The binder covers a patch of a bacterial DUF4358 domain-containing protein that runs from the N-terminal tail, across the edge of a sheet, to a helix near the C-terminus.

Target: MVLPDEFISNYYGVDVSTLDEYVFSMSETAVSAETIAILKSKDSGSTDALAASLQTVIDQKRSEMENYLPDQFQIVDKSSVHVEGNYVYLVISEHADSISQIILDGIR

Starting design, an 83-residue minibinder: GVLIDEREFDTLEEVKEYLRENLEASLPPEEAAHHYEMFSEALEYYFSRGLASILVLLPPDRLYIVSRKGGRYTFKVWDLSNN

The predicted pose of the binder on its target:
Amino acid sequence: MVLPDEFISNYYGVDVSTLDEYVFSMSETAVSAETIAILKSKDSGSTDALAASLQTVIDQKRSEMENYLPDQFQIVDKSSVHVEGNYVYLVISEHADSISQIILDGIR
Amino acid sequence: GVLIDEREFDTLEEVKEYLRENLEASLPPEEAAHHYEMFSEALEYYFSRGLASILVLLPPDRLYIVSRKGGRYTFKVWDLSNN
Repeated sequence: MVLPDEFISNYYGVDVSTLDEYVFSMSETAVSAETIAILKSKDSGSTDALAASLQTVIDQKRSEMENYLPDQFQIVDKSSVHVEGNYVYLVISEHADSISQIILDGIR
Repeated sequence: GVLIDEREFDTLEEVKEYLRENLEASLPPEEAAHHYEMFSEALEYYFSRGLASILVLLPPDRLYIVSRKGGRYTFKVWDLSNN
């Protein structure tokens, strides 16, 4: 799904002009928490802000799914934001460990 | 996860044709056409903006990664069903 820069900025709270690279993938349905976000910052000083922005996405999805979608809530609840050099990434998926390792291997 | 396909191409058009073939081989026709249209639109949009990679998670449990490096394209498919 194509996500315009304005949507990415508003929904994720991320200024894409500060990024060398970005990838976003979201579920097309409101009942799935699946998310892949990979952000490569232009400047290493921005990675803390990017991580906080992605943590907000986790917190919002946790709140949306708590007590209403328990299997999706569990997927969100076990998720965390990862920082590797100038990359900041988040994977919310039942396959998060596999996907995160694929991403990490591609960065290193 | 298990890497089940890896190809390299010179042009985005070759990538899109291979993507179509891959989806048609693994999904019912209507579903394949839908995912092809969405994925090919994303490839055109994001690569035109200079992104190096596009990742798409598609049912059932497949991760598609298309990357651009040095003017060439790499197409990878990961099967995540044995995660």

Every structure and binding outcome here comes from computation, not experiment. Each candidate adds mutations to the binder and is compared with the best design so far, which it replaces only if it improves on it.

## Positions 52 and 61

What do Ala52Gly and Asp61Ala do? Ala52 grazes target Glu21, while Asp61 hydrogen-bonds to target His95 and sits near the like-charged Glu94.

Predicted affinity is about the same, so the starting design stays. Gly52 still grazes Glu21, and Ala61 rests against His95. Relief from charge repulsion may offset the lost hydrogen bond.

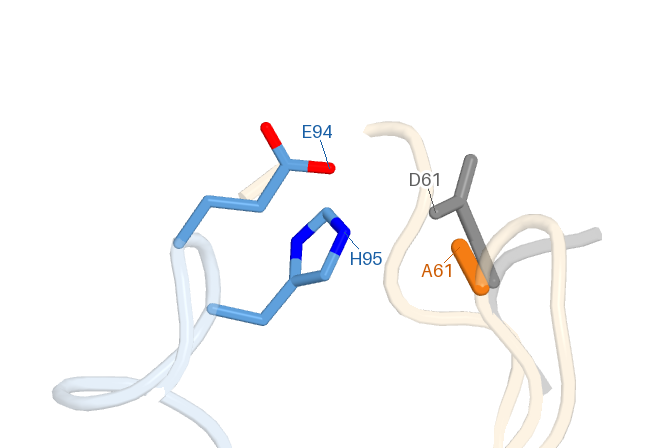
Asp61Ala beside target Glu94 and His95, with the old side chain gray, the new one orange and the target's residues blue. These views use one predicted model apiece and draw its polar contacts as dashes; the discussion ignores those that don't recur across predictions.

## Positions 42, 61 and 80

How about Ala42Val, Asp61Leu and Leu80Arg? Ala42 brushes target Val2, and Asp61 engages target His95. Leu80 lies against target His95 and Ile99, with a backbone hydrogen bond to His95.

Predicted affinity hardly moves, and nothing is kept. The binder shifts: Val42 meets target Met1, Leu61 has no steady partner, and Arg80 holds His95 while trading Ile99 for a salt bridge to target Glu34. Binder Tyr46 loses its hydrogen bond to the tail, so gains and losses may cancel.

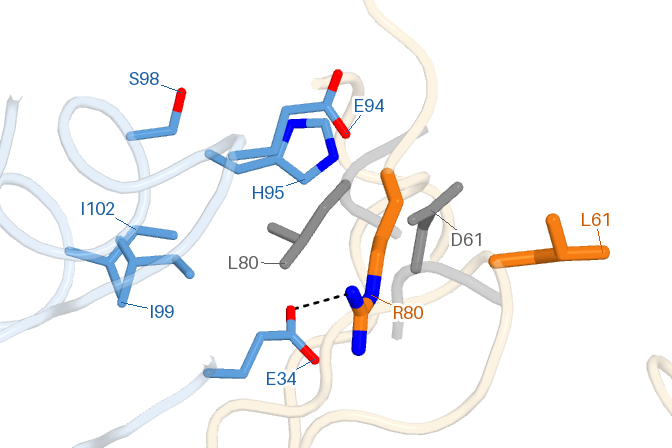
Leu80Arg and Asp61Leu near target Glu34, Glu94, His95 and Ile99.

## Positions 57 and 80

What follows from Leu57Asn and Leu80Asn? Both leucines touch Ile99 on the target's helix.

Predicted affinity falls sharply, and the pair is dropped. The model cannot place this binder reliably, but two small polar amides probably cover a hydrophobic isoleucine poorly.

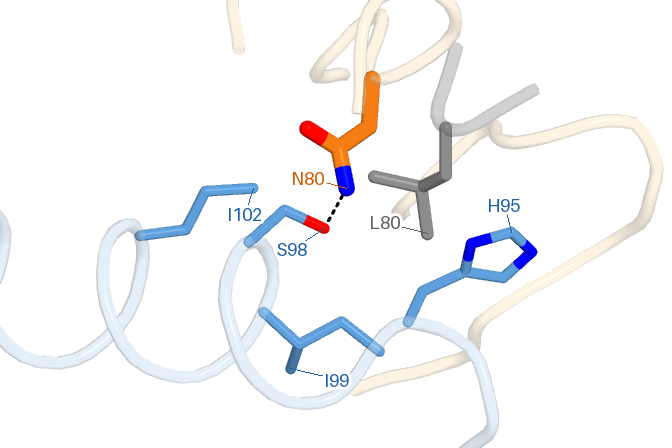
Leu80Asn with target His95, Ser98, Ile99 and Ile102.

## Positions 41 and 63

Do Glu41Thr and Leu63Ile change the picture? Glu41 rests on target Val2, and Leu63 on target Ile99 and Ile102.

This candidate is expected to be a much weaker binder and is discarded. Its position on the target is uncertain. Both replacements branch next to the backbone, which may alter their fit.

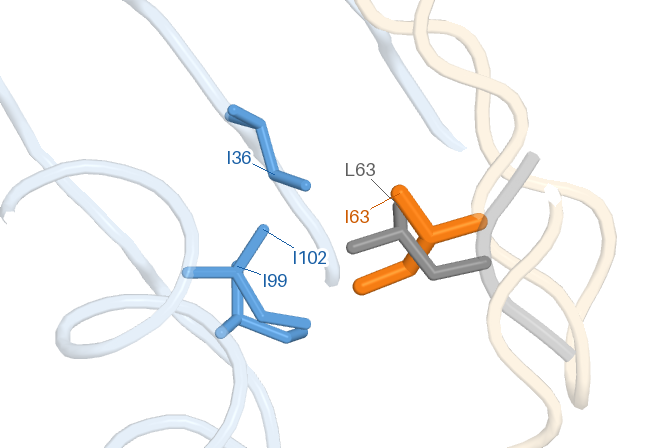
Leu63Ile among target Ile36, Ile99 and Ile102.

## Positions 45 and 80

Where do Tyr45Leu and Leu80Gln lead? Tyr45 covers target Val2, while Leu80 contacts target His95 and Ile99.

Predicted affinity is lower, so neither stays. No dependable complex emerges, and the cause could be less cover for Val2, a polar group beside Ile99, or both.

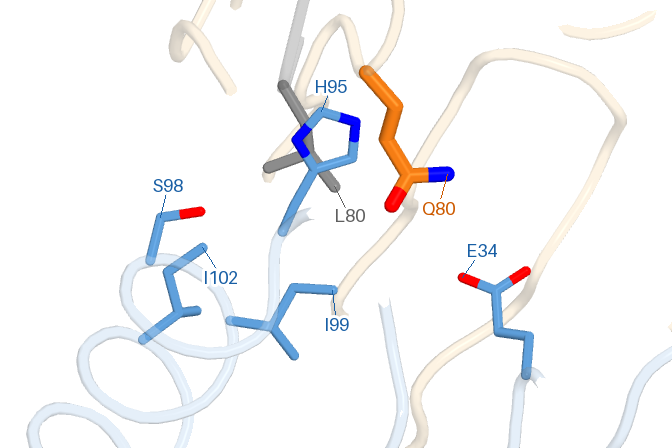
Leu80Gln near target Glu34, His95 and Ile99.

## Positions 45, 53 and 78

What about Tyr45Trp, Ser53Ile and Trp78Asn? On the target, Tyr45 meets Val2, Ser53 skims Val23, and Trp78 leans on Ile102.

Predicted affinity falls a long way, and all three are set aside. The binding geometry is unresolved. Removing the ring over Ile102 is a plausible cause, though the other mutations may contribute.

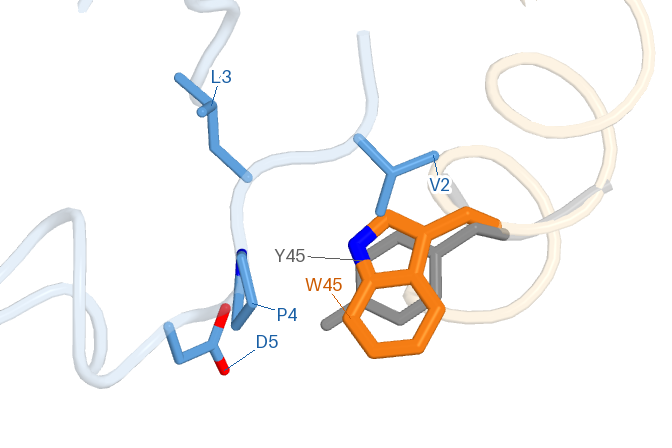
Tyr45Trp laid onto the earlier design's pose, beside target Val2, Leu3, Pro4 and Asp5.

## Positions 46 and 57

How does the binder take Tyr46Trp and Leu57Asn? Tyr46 touches target Val2 and Tyr22 and hydrogen-bonds to the backbone of target Leu3. Leu57 contacts target Ile99.

A weaker binder is expected, and the pair goes no further. There is no trustworthy placement to inspect, but tryptophan lacks tyrosine's hydroxyl, and asparagine again removes hydrophobic surface.

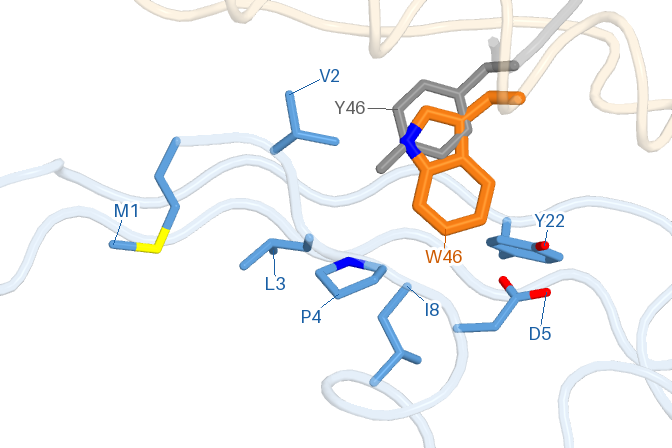
Tyr46Trp with target Val2, Leu3 and Tyr22.

## Positions 51 and 80

What comes of Leu51Phe and Leu80Thr? Leu51 sits against target Tyr22, and Leu80 against target His95 and Ile99.

Predicted affinity is far lower, so both are dropped. The model settles on no clear arrangement. Phenylalanine may crowd Tyr22, or threonine may be too short to replace leucine.

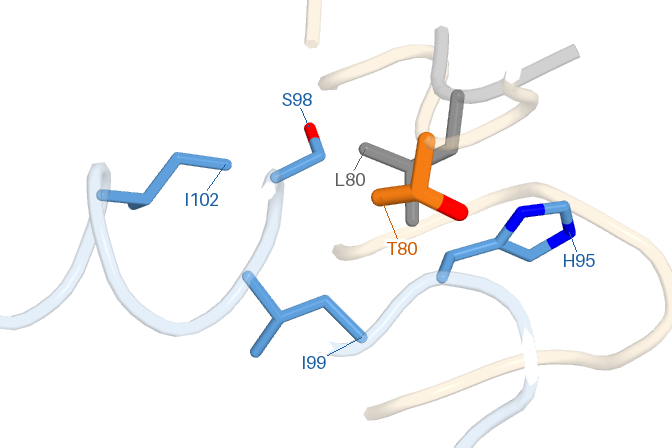
Leu80Thr near target His95, Ser98, Ile99 and Ile102.

## Positions 41 and 55

What is the effect of Glu41Ala and Leu55Asn? Glu41 touches target Val2, and Leu55 lies on Val23 and Ile38 in the target's sheet.

Predicted affinity falls steeply, and neither is kept. The complex is too uncertain to read, but an amide on this greasy patch would probably give up water without finding hydrogen-bond partners.

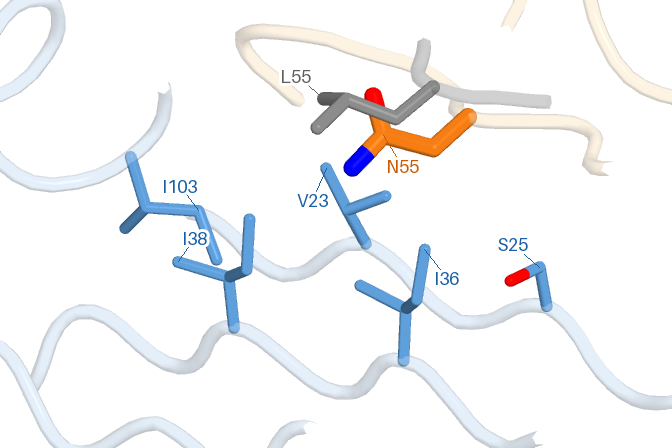
Leu55Asn facing target Val23, Ile36 and Ile38.

## Positions 51 and 63

How do Leu51Ile and Leu63Val fare? Leu51 contacts target Tyr22, and Leu63 spans target Ile99 and Ile102.

The candidate is expected to be a far weaker binder and is set aside. It has no reliable docked position. Both residues remain hydrophobic, suggesting that shape matters at one site or both.

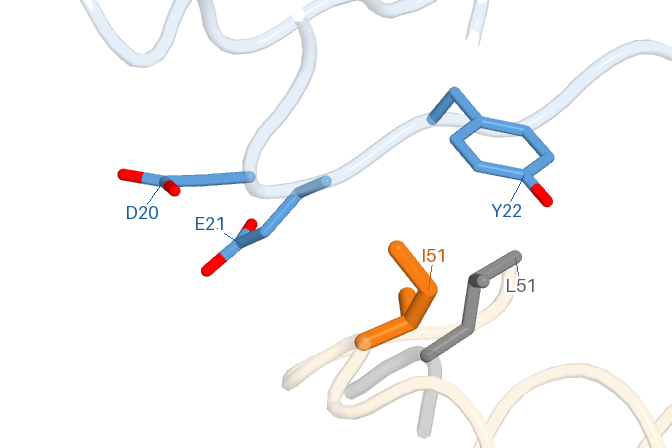
Leu51Ile beside target Asp20, Glu21 and Tyr22.

## Positions 1 and 41

What happens with Gly1Glu and Glu41Ile? Gly1 just reaches target Ser98, and Glu41 lies on target Val2.

Predicted affinity is much lower, and both are discarded. No convincing complex forms in the model, and the old contacts offer little explanation.

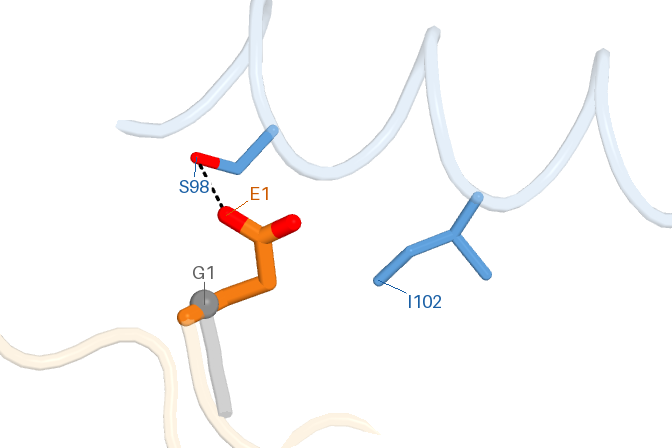
Gly1Glu near target Ser98 and Ile102.

## Positions 51 and 80 again

And Leu51Glu with Leu80Gln? Leu51 meets target Tyr22, while Leu80 meets target His95 and Ile99.

Predicted affinity falls heavily, so neither is retained. The placement is doubtful, but Glu51 would bring negative charge near target Asp20 and Glu21, perhaps adding repulsion to lost packing.

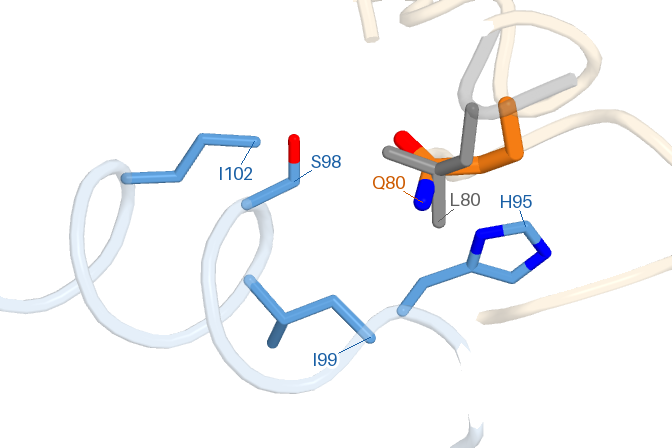
Leu80Gln laid onto the earlier design's pose, near target His95 and Ile99.

## Positions 38 and 55

What do Met38Arg and Leu55Gln bring? Met38 touches target Met1, and Leu55 covers target Val23 and Ile38.

A much weaker binder is expected, so the starting design remains the best design so far. The model finds no firm binding mode. As with asparagine, a polar residue at 55 may suit the sheet poorly, though Arg38 could share the blame.

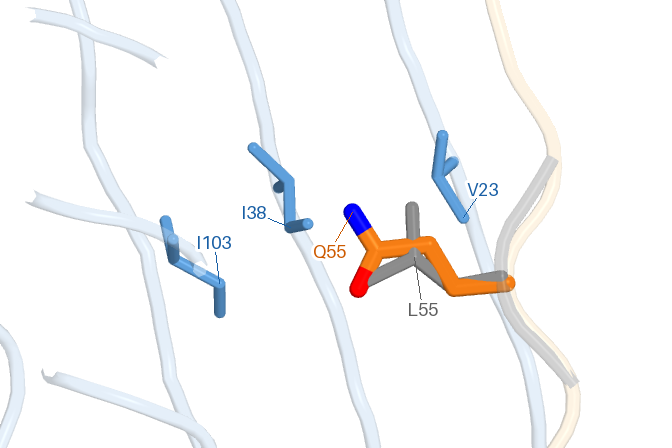
Leu55Gln facing target Val23, Ile38 and Ile103.

## Positions 28, 53 and 56

Where do Pro28Ser, Ser53Lys and Val56His take the design? Pro28 and Val56 have no steady target contact, and Ser53 skims target Val23.

Predicted affinity rises sharply, and all three carry forward. Ser28 and His56 have no steady partners, while Lys53 only grazes target Glu21, Tyr22, Val23 and Gly106.

Elsewhere, binder Leu51 now rests on Glu21, and binder Ala52 makes a backbone hydrogen bond to it. Binder Leu55 moves from target Ile38 to Ile36, while binder Leu57 and Asp61 lose packing on target Ile99 and His95, respectively. Better seating along the acidic sheet edge may explain the gain, but no single mutation can be credited.

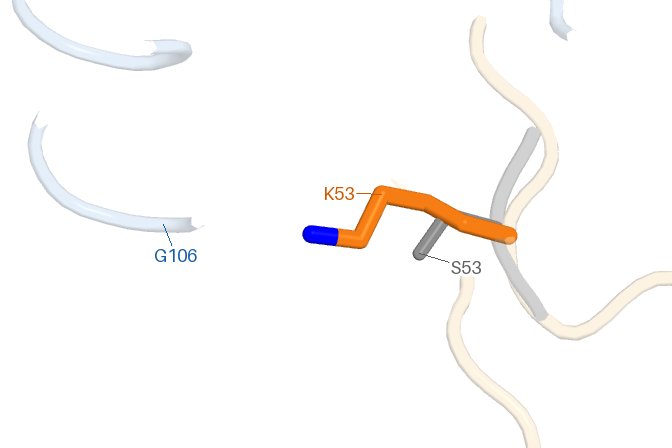
Ser53Lys with target Gly106.

## Positions 54 and 78

What do Ile54Asn and Trp78Tyr do on this background? Ile54 has no steady target partner, and Trp78 leans on target Ile102.

Predicted affinity is higher, making this the best design so far. Tyr78 keeps the Ile102 contact, Asn54 brushes target Val23, and binder Leu57 regains target Ile99. The smaller ring may let the helix settle closer, although Asn54 could matter too.

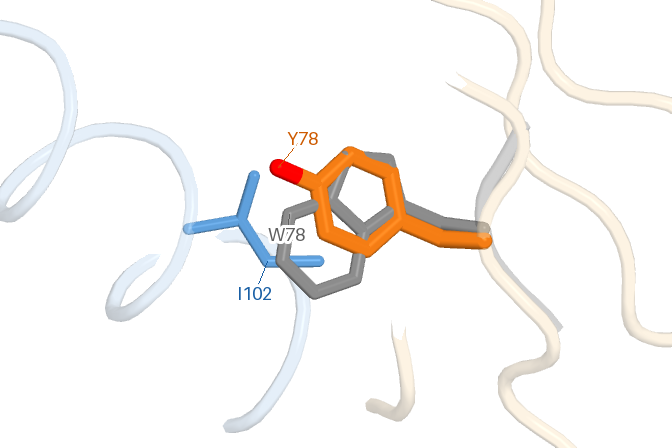
Trp78Tyr against target Ile102.

## Positions 11 and 60

How do Thr11Ser and Pro60Asp play out? Thr11 has no steady target contact, while Pro60's backbone hydrogen-bonds to target His95.

This candidate is expected to be a stronger binder, and both mutations are kept. Neither new residue steadily touches the target. However, binder Leu57, Asp61 and Asn83 gain packing on target Glu34, His95 and Ser98, respectively, while binder Leu63 leaves target Ile99. The benefit looks indirect, possibly from a loop relaxing without its proline.

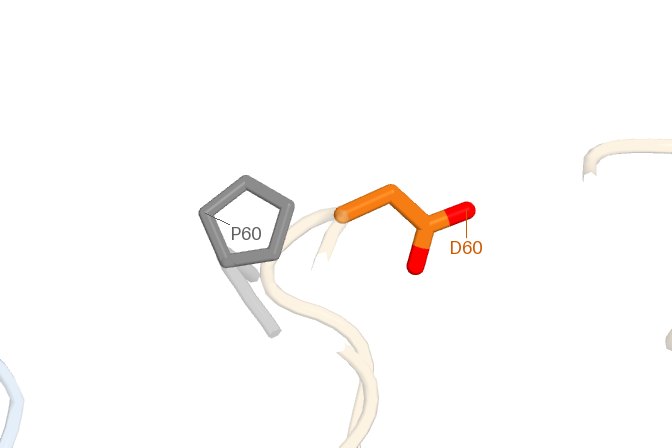
Pro60Asp with the old binder laid onto the new pose and no target residue close enough to be drawn.

## What this target wants

The best design overall carries Pro28Ser, Ser53Lys, Val56His, Ile54Asn, Trp78Tyr, Thr11Ser and Pro60Asp. Its modelled interface is confident, and its predicted affinity is far higher than at the start.

Final design: GVLIDEREFDSLEEVKEYLRENLEASLSPEEAAHHYEMFSEALEYYFSRGLAKNLHLLPDDRLYIVSRKGGRYTFKVYDLSNN

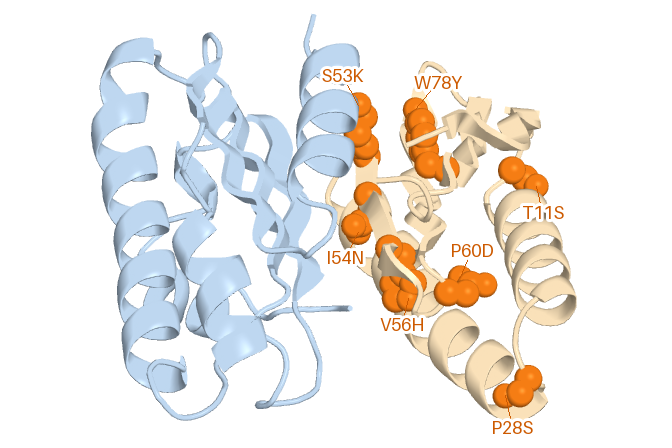
The whole final complex, with the target pale blue, the binder pale orange and side chains that differ from the start as orange spheres.

The predictions favor hydrophobic cover across the patch. At the target's tail, binder Met38, Tyr45 and Tyr46 cover Met1 and Val2, with Tyr46 hydrogen-bonding to the Leu3 backbone and binder Arg49 pairing with Asp5. On the target's sheet, binder Leu51 suits Tyr22, Leu55 suits Val23 and Ile36, and the Ala52 backbone bonds to Glu21. The target's Ile99 takes binder Leu57 and Leu80, and its Ile102 takes an aromatic ring at 78.

The predictions disfavor combinations that put amides at binder positions 55, 57, 78 or 80, or that replace Glu41, Leu51 or Leu63, though no mutation was tested alone. Position 61 appears tolerant, and arginine can serve at 80. The modelled gains come mostly with changes beside the main contacts, so keep the leucines and explore their neighbors.